# Shaping a minibinder against HypA

The surface this binder covers on HypA, a hydrogenase maturation factor from Desulfomonile tiedjei, has two parts. One is a largely hydrophobic patch where a helix lies beside an exposed strand edge. The other is a stretch of strands and loops mixing aromatic, polar and charged side chains. All structures and binding effects here are computed and await testing at the bench.

Target sequence: MHEMAIVQSIMEILEQQATLHNAKKIVRVSLEFGALTGVMPASIEFGFEVLSKGGIAEGAALDIHIIPIKLYCFDCKKEVTLEDYQPMCPVCSSTSVHIIQGRDEMRIASLEIEDGSS

Starting binder sequence: NPLPGYDIISGRPMEENIELAYAVVEELRGYVKNGIISLDEAAQILVDTADEEGIPSSAIWEVYKEVEDDPTMQEIAKRALVKISRQQ

The two are predicted to dock like this:
């Protein structure tokens, strides 16, 4: 159900954007999720198929990308890509770090609309 | 035709989230400069406000990069980012 709530929020945004741009159809939705969100792409795909039925996004292509973890160390001033999260810089062990990507992203990266031939 | 991207949690464009984060940091800077709150208190308020308003940490990161000429704003943003990373 967590992923169904995410897809419900996505559908609300898609409907708002379709209204704003007078779209007749959404043909592609590109999503990005941070690796640490634990979002399962297959669950998003299922929820999107269910919740898009009968709506402006029915049949749209769905692209899902998982954003890898990158850490910034304020002491080293370096970015480091991590496979697994750790709360410290792997170079200098500083705890003055920030997860610059991969923590909590839940984005509609882009969407494509069609209101005529293209 | 692609349309601009949106943050699903807030329902806002990413640019709007950055503007909101900037405004919060700028206000907190004033409180710090006037001695009303400490840097750490300002950072905690920024964390709490961002959570309440659905402002993603990536928006705070963009503010940190944009305010390199304001040490107080930069330190507020940095401390908030470190706090957020330690919480999750």
């Amino acid at each position: 159900m967590h992923e169904m709530a995410i897809v419900q929020s996505i559908m609300e945004i898609l409907e708002q954007q379709a209204t704003l741009h007078n779209a007749k159809k959404i043909v592609r939705v590109s999503l990005e999720f941070g690796a640490l969100t634990g979002v399962m792409p297959a669950s998003i795909e299922f929820g999107f198929e269910v919740l898009s039925k009968g709506g402006i996004a029915e049949g749209a292509a769905l692209d899902i990308h998982i954003i890898p973890i990158k850490l910034y160390c304020f002491d080293c001033k370096k970015e480091v890509t991590l496979e697994d999260y750790q709360p410290m810089c792997p170079v200098c062990s500083s705890t003055s770090v920030h997860i610059i990507q991969g923590r909590d992203e839940m984005r509609i990266a882009s969407l494509e609309i069609e209101d005529g031939s293209s | 035709n692609p349309l601009p991207g949106y943050d699903i949690i807030s329902g806002r464009p990413m640019e709007e989230n950055i503007e909101l984060a900037y405004a919060v940091v700028e206000e907190l800077r004033g409180y710090v400069k006037n001695g009303i709150i400490s840097l750490d208190e300002a950072a905690q308020i920024l964390v709490d406000t961002a959570d309440e308003e659905g402002i993603p940490s990536s928006a705070i990161w963009e503010v940190y990069k944009e305010v390199e000429d304001d040490p107080t704003m930069q330190e507020i943003a940095k401390r908030a980012l470190v706090k957020i990373s330690r919480q999750q």

The 88-residue binder meets the first patch with its N-terminal strand and loops, and the second with helices 3 and 4. Each mutant is built from, and compared with, the working design, meaning the best so far.

## S85W

Binder S85, in helix 4, hydrogen-bonds to target Y85, H98 and the backbone of I99. Tryptophan leaves predicted binding about level, so serine stays. The ring reaches a hydrophobic cluster including target L36, L71 and L82, but the bonds to H98 and I99 disappear, and these effects may cancel.

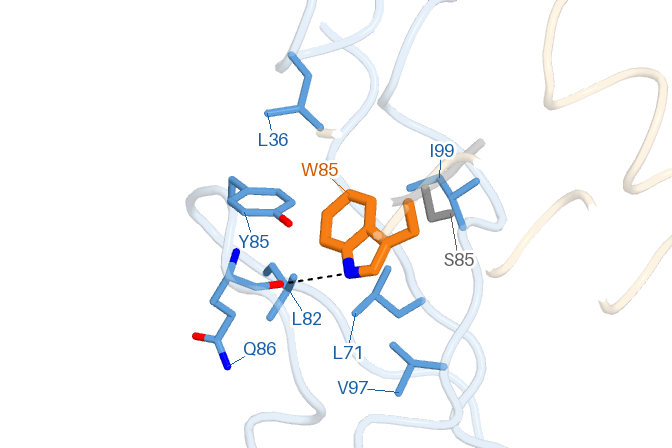
S85W among target L36, L71, L82, Y85 and I99, with the old side chain gray, the new one orange and the target blue. Here and below, any dashes link polar atoms that lie close in one sampled model; the discussion ignores those that don't recur across predictions.

## S85D

The same serine, bonded to target H98 and I99, now becomes aspartate. This brings a predicted gain, and S85D joins the working design. Aspartate keeps both bonds and adds a salt bridge to target R103, which loses its bond to binder Q88. A short acid probably suits this site by complementing the arginine while still accepting hydrogen bonds.

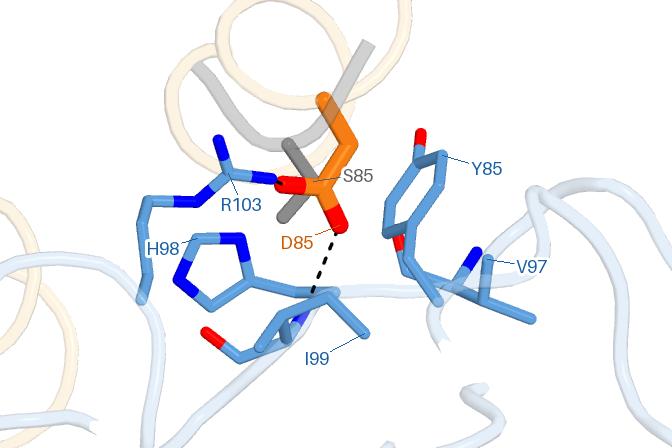
S85D beside target H98, I99 and R103.

## L81D/R86H

In helix 4, binder L81 rests against target F74 and H98, while binder R86 hydrogen-bonds to target T95. The pair gives a predicted loss and is dropped. D81 keeps target H98 but leaves F74, and H86 finds no lasting partner. Either missing contact could be responsible.

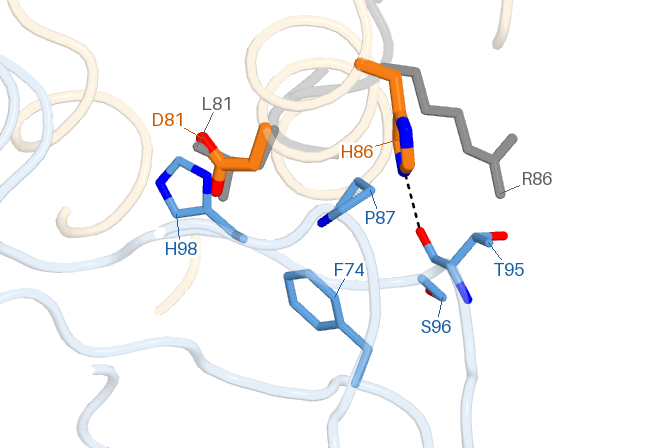
L81D/R86H near target F74, T95 and H98.

## Y6F/P56I

Binder Y6 pairs its strand backbone with target I108, lies against I13 and hydrogen-bonds to Q17. Binder P56, in a loop, grazes target D104. A predicted loss follows, so neither mutation is kept. Phenylalanine preserves the packing but lacks the hydroxyl for bonding to Q17, while I56 remains peripheral. The cost may come from that bond or from losing proline's rigidity.

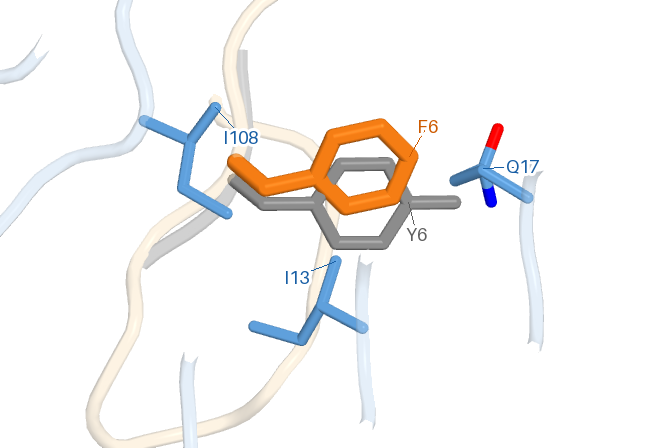
Y6F with target I13, Q17 and I108.

## K78M/V82E

Binder K78 and V82, in helix 4, both touch target F74, and the valine also meets target S96. The mutant is set aside after a predicted loss. Packing persists and E82 adds a hydrogen bond to S96, but binder R86 loses one to target T95. Charge beside the aromatic ring may be unfavorable, though methionine could also contribute.

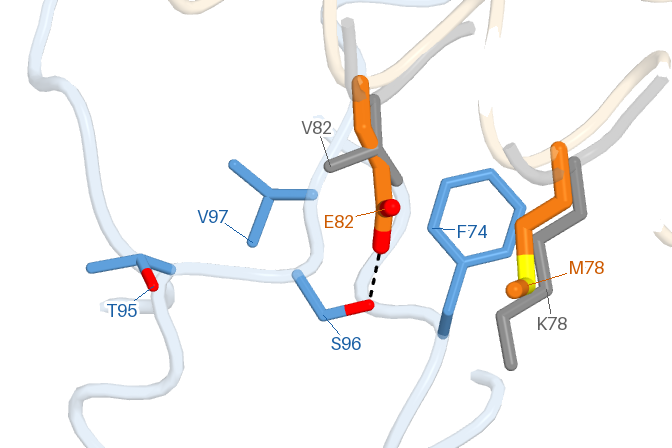
K78M/V82E around target F74, T95 and S96.

## V82G

Here binder V82, against target F74 and S96, changes alone. Glycine produces a predicted loss, and valine stays. Both contacts vanish, as do hydrogen bonds from binder L81 and R86. Removing the side chain probably uncovers the ring and loosens the helix.

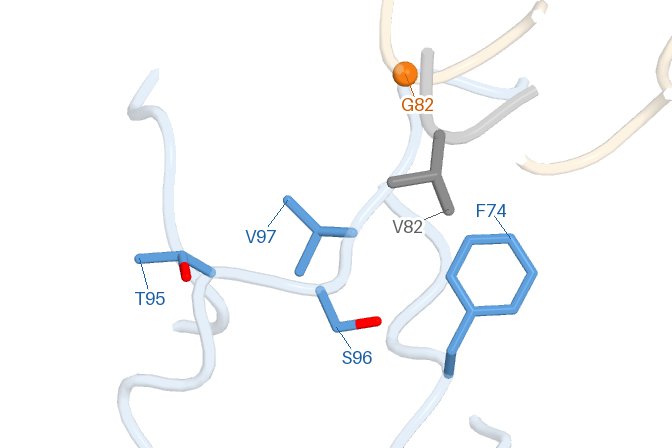
V82G facing target F74 and S96.

## L81R

Binder L81 lies against target F74 and H98, its backbone bonded to the latter. With arginine the predicted loss is large, so leucine remains. R81 hydrogen-bonds to target H98 and the I99 backbone, but binder positions 61, 81 and 82 all lose contact with F74. New polar bonds apparently cannot repay the disruption of this hydrophobic cluster.

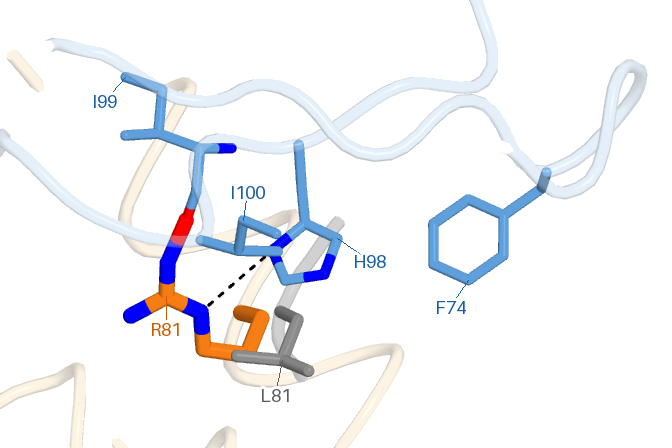
L81R among target F74, H98 and I99.

## G54K/V82I

Binder G54 sits in a loop without a regular target partner, while V82 touches target F74 and S96. Both mutations enter the working design on a predicted gain. K54 makes no persistent contact and I82 keeps valine's partners, so the contacts offer no clear explanation. Isoleucine may fill the space better, but its effect cannot be separated from lysine's.

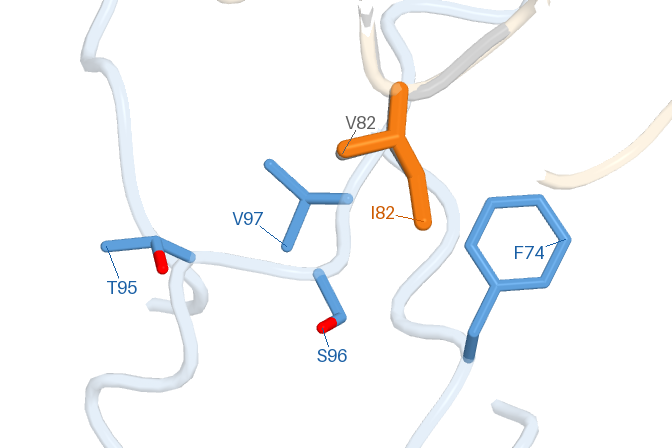
V82I beside target F74 and S96.

## L81Y

Binder L81, still against target F74 and H98, becomes tyrosine. The result is a large predicted loss, and leucine is retained. The ring meets target H98, I99 and I100 but leaves F74, and binder R86 loses its bonds to target T95. Aspartate and arginine also gave up F74, suggesting that leucine's fit against it matters.

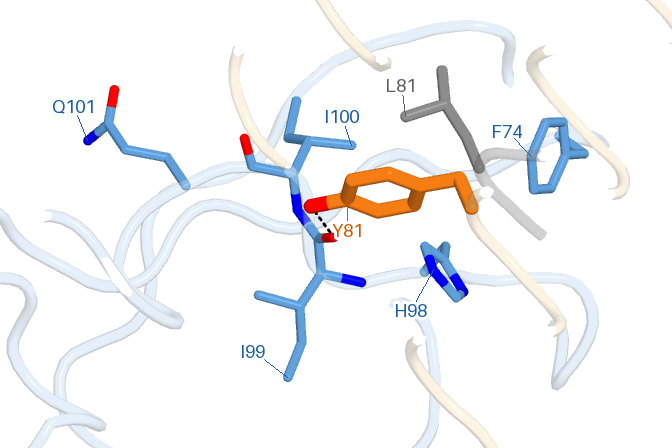
L81Y with target F74, H98, I99 and I100.

## G11A/I82K

Binder G11, in strand 2, only brushes target I13, while binder I82 contacts target F74 and S96. This combination shows a predicted loss and is discarded. A11 settles against I13 and K82 bonds to S96, but binder L81 slips off F74. As with glutamate, charge at position 82 may be unwelcome, although neither was tried alone.

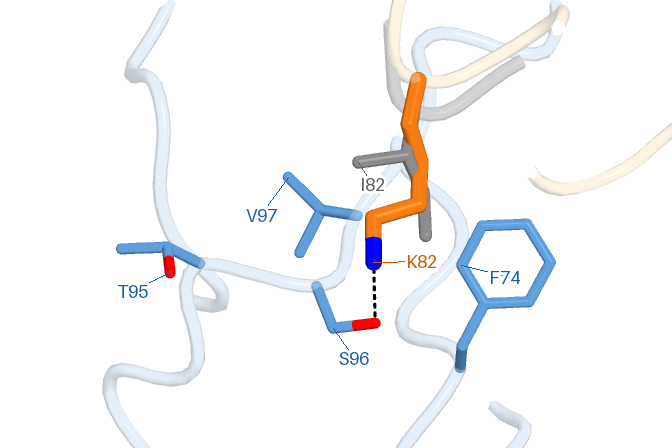
I82K near target F74 and S96.

## Y64P

Binder Y64 leans on target F74 from helix 3. Proline causes a large predicted loss and is not kept. P64 has no stable target contact, and binder L81 also parts from F74. Proline removes the aromatic ring and, lacking a backbone amide hydrogen, probably distorts the helix too.

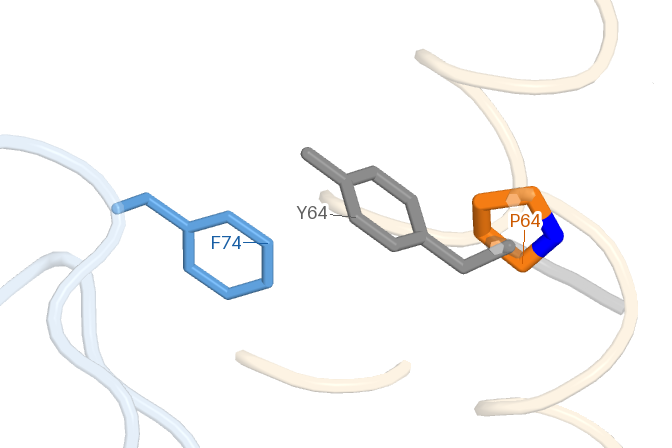
Y64P opposite target F74.

## I8L/D85A

Binder I8, in a loop, nestles among target I6, I10, F33 and M106 through I108. Binder D85 bonds to target H98, I99 and R103. Together the mutations yield a predicted loss, leaving the working design unchanged. L8 gives up target I6 and F33, while A85 touches target V97 and I99 but forfeits aspartate's bonds. The missing salt bridge is a plausible cause, which this pair alone cannot establish.

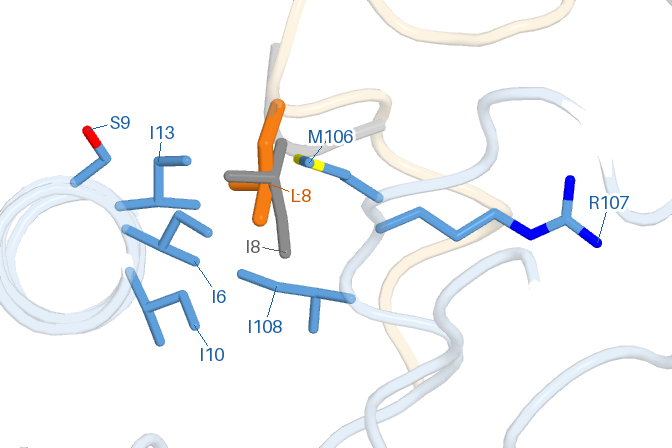
I8L among target I6, I10, M106 and I108.

## I8L

Binder I8, between the target's helix and strand, now changes with D85 intact. The outcome is a predicted gain, and I8L is carried forward. Leucine retains target I10, M106 and I108, including the backbone bond to M106, and binder L3 shifts onto target Q17 and I108. Other contacts are lost, so the reason is unclear. The comparison does point to D85A as the source of the previous loss.

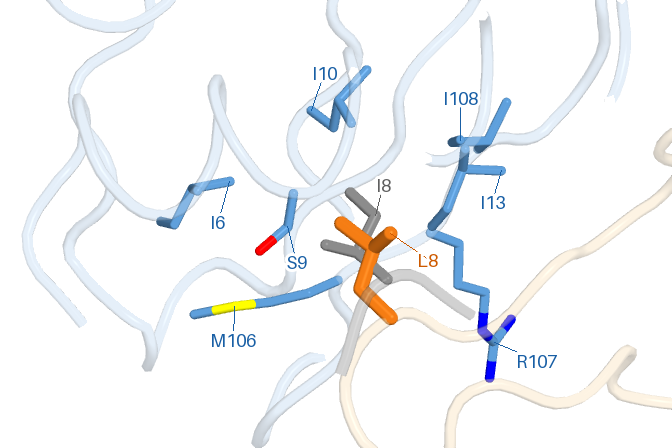
I8L beside target I10, M106, R107 and I108.

## I9L

The next binder loop residue, I9, touches target M106. Predicted binding is essentially unchanged with leucine, so isoleucine stays. Leucine makes the same contact, suggesting that either hydrophobic shape serves.

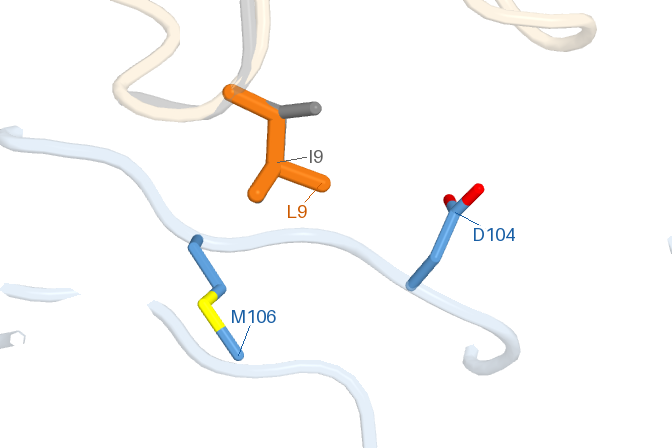
I9L near target D104 and M106.

## P2G/I82V

Binder P2, in the N-terminal loop, rests on target H21, and binder I82 on target F74 and S96. A predicted loss keeps this pair out of the working design. G2 leaves H21 and only skims target L111, while V82 keeps isoleucine's partners. A floppier terminus, a smaller side chain at 82, or both could explain it.

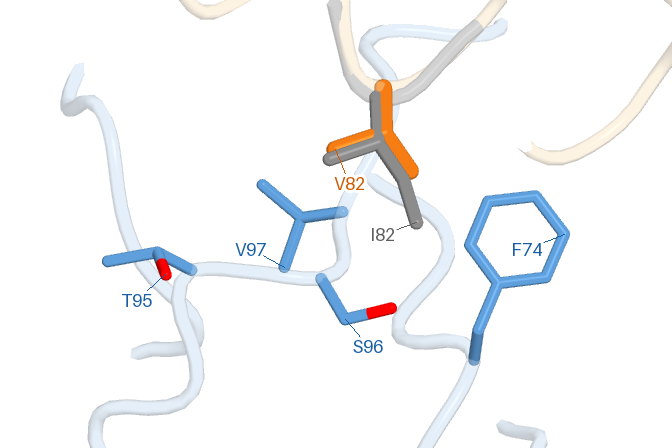
I82V alongside target F74 and S96.

## S57F

Binder S57, in helix 3, hydrogen-bonds to target H98. Phenylalanine makes little predicted difference and is not adopted. The bond disappears and the ring just grazes target H98 and R103, so that bond appears dispensable.

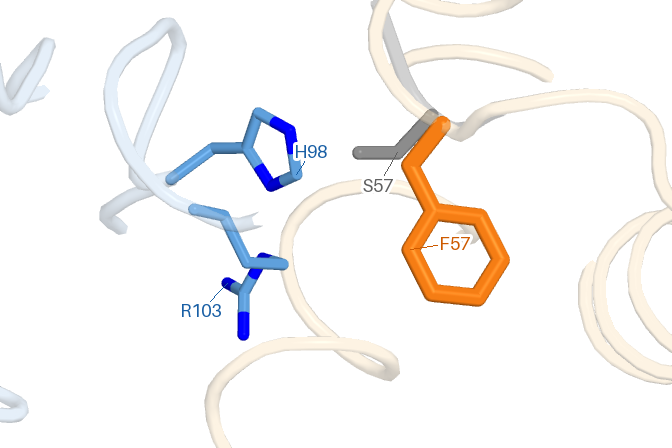
S57F near target H98 and R103.

## The design with I8L/G54K/V82I/S85D

The best design overall carries these four mutations. It shows a large predicted gain over the start, and its interface is modelled with confidence.

Final binder sequence: NPLPGYDLISGRPMEENIELAYAVVEELRGYVKNGIISLDEAAQILVDTADEEKIPSSAIWEVYKEVEDDPTMQEIAKRALIKIDRQQ

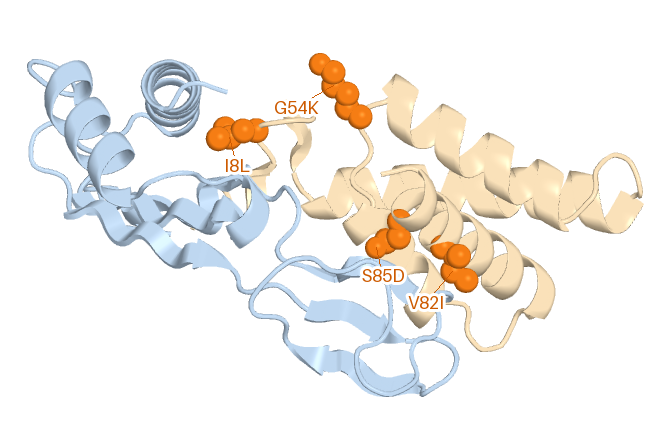
The final complex, with the target pale blue, the binder pale orange and the side chains of I8L/G54K/V82I/S85D as orange spheres.

## What HypA wants from a binder

The predictions favor a hydrophobic cluster around target F74, with binder W61 and Y64 supplying rings, leucine at 81 and a branched nonpolar residue at 82. Beside it, they favor a short acid at binder position 85 to engage target H98, R103 and the I99 backbone. At the other patch, the favored design pairs its backbone with target M106 and I108 and places leucine at position 8, while position 9 accepts isoleucine or leucine.

The predictions disfavor proline at binder position 64, glycine at 82, and arginine or tyrosine at 81. Paired mutations also argue, less firmly, against charge at 82. Above all, avoid trading packing on target F74 for new hydrogen bonds.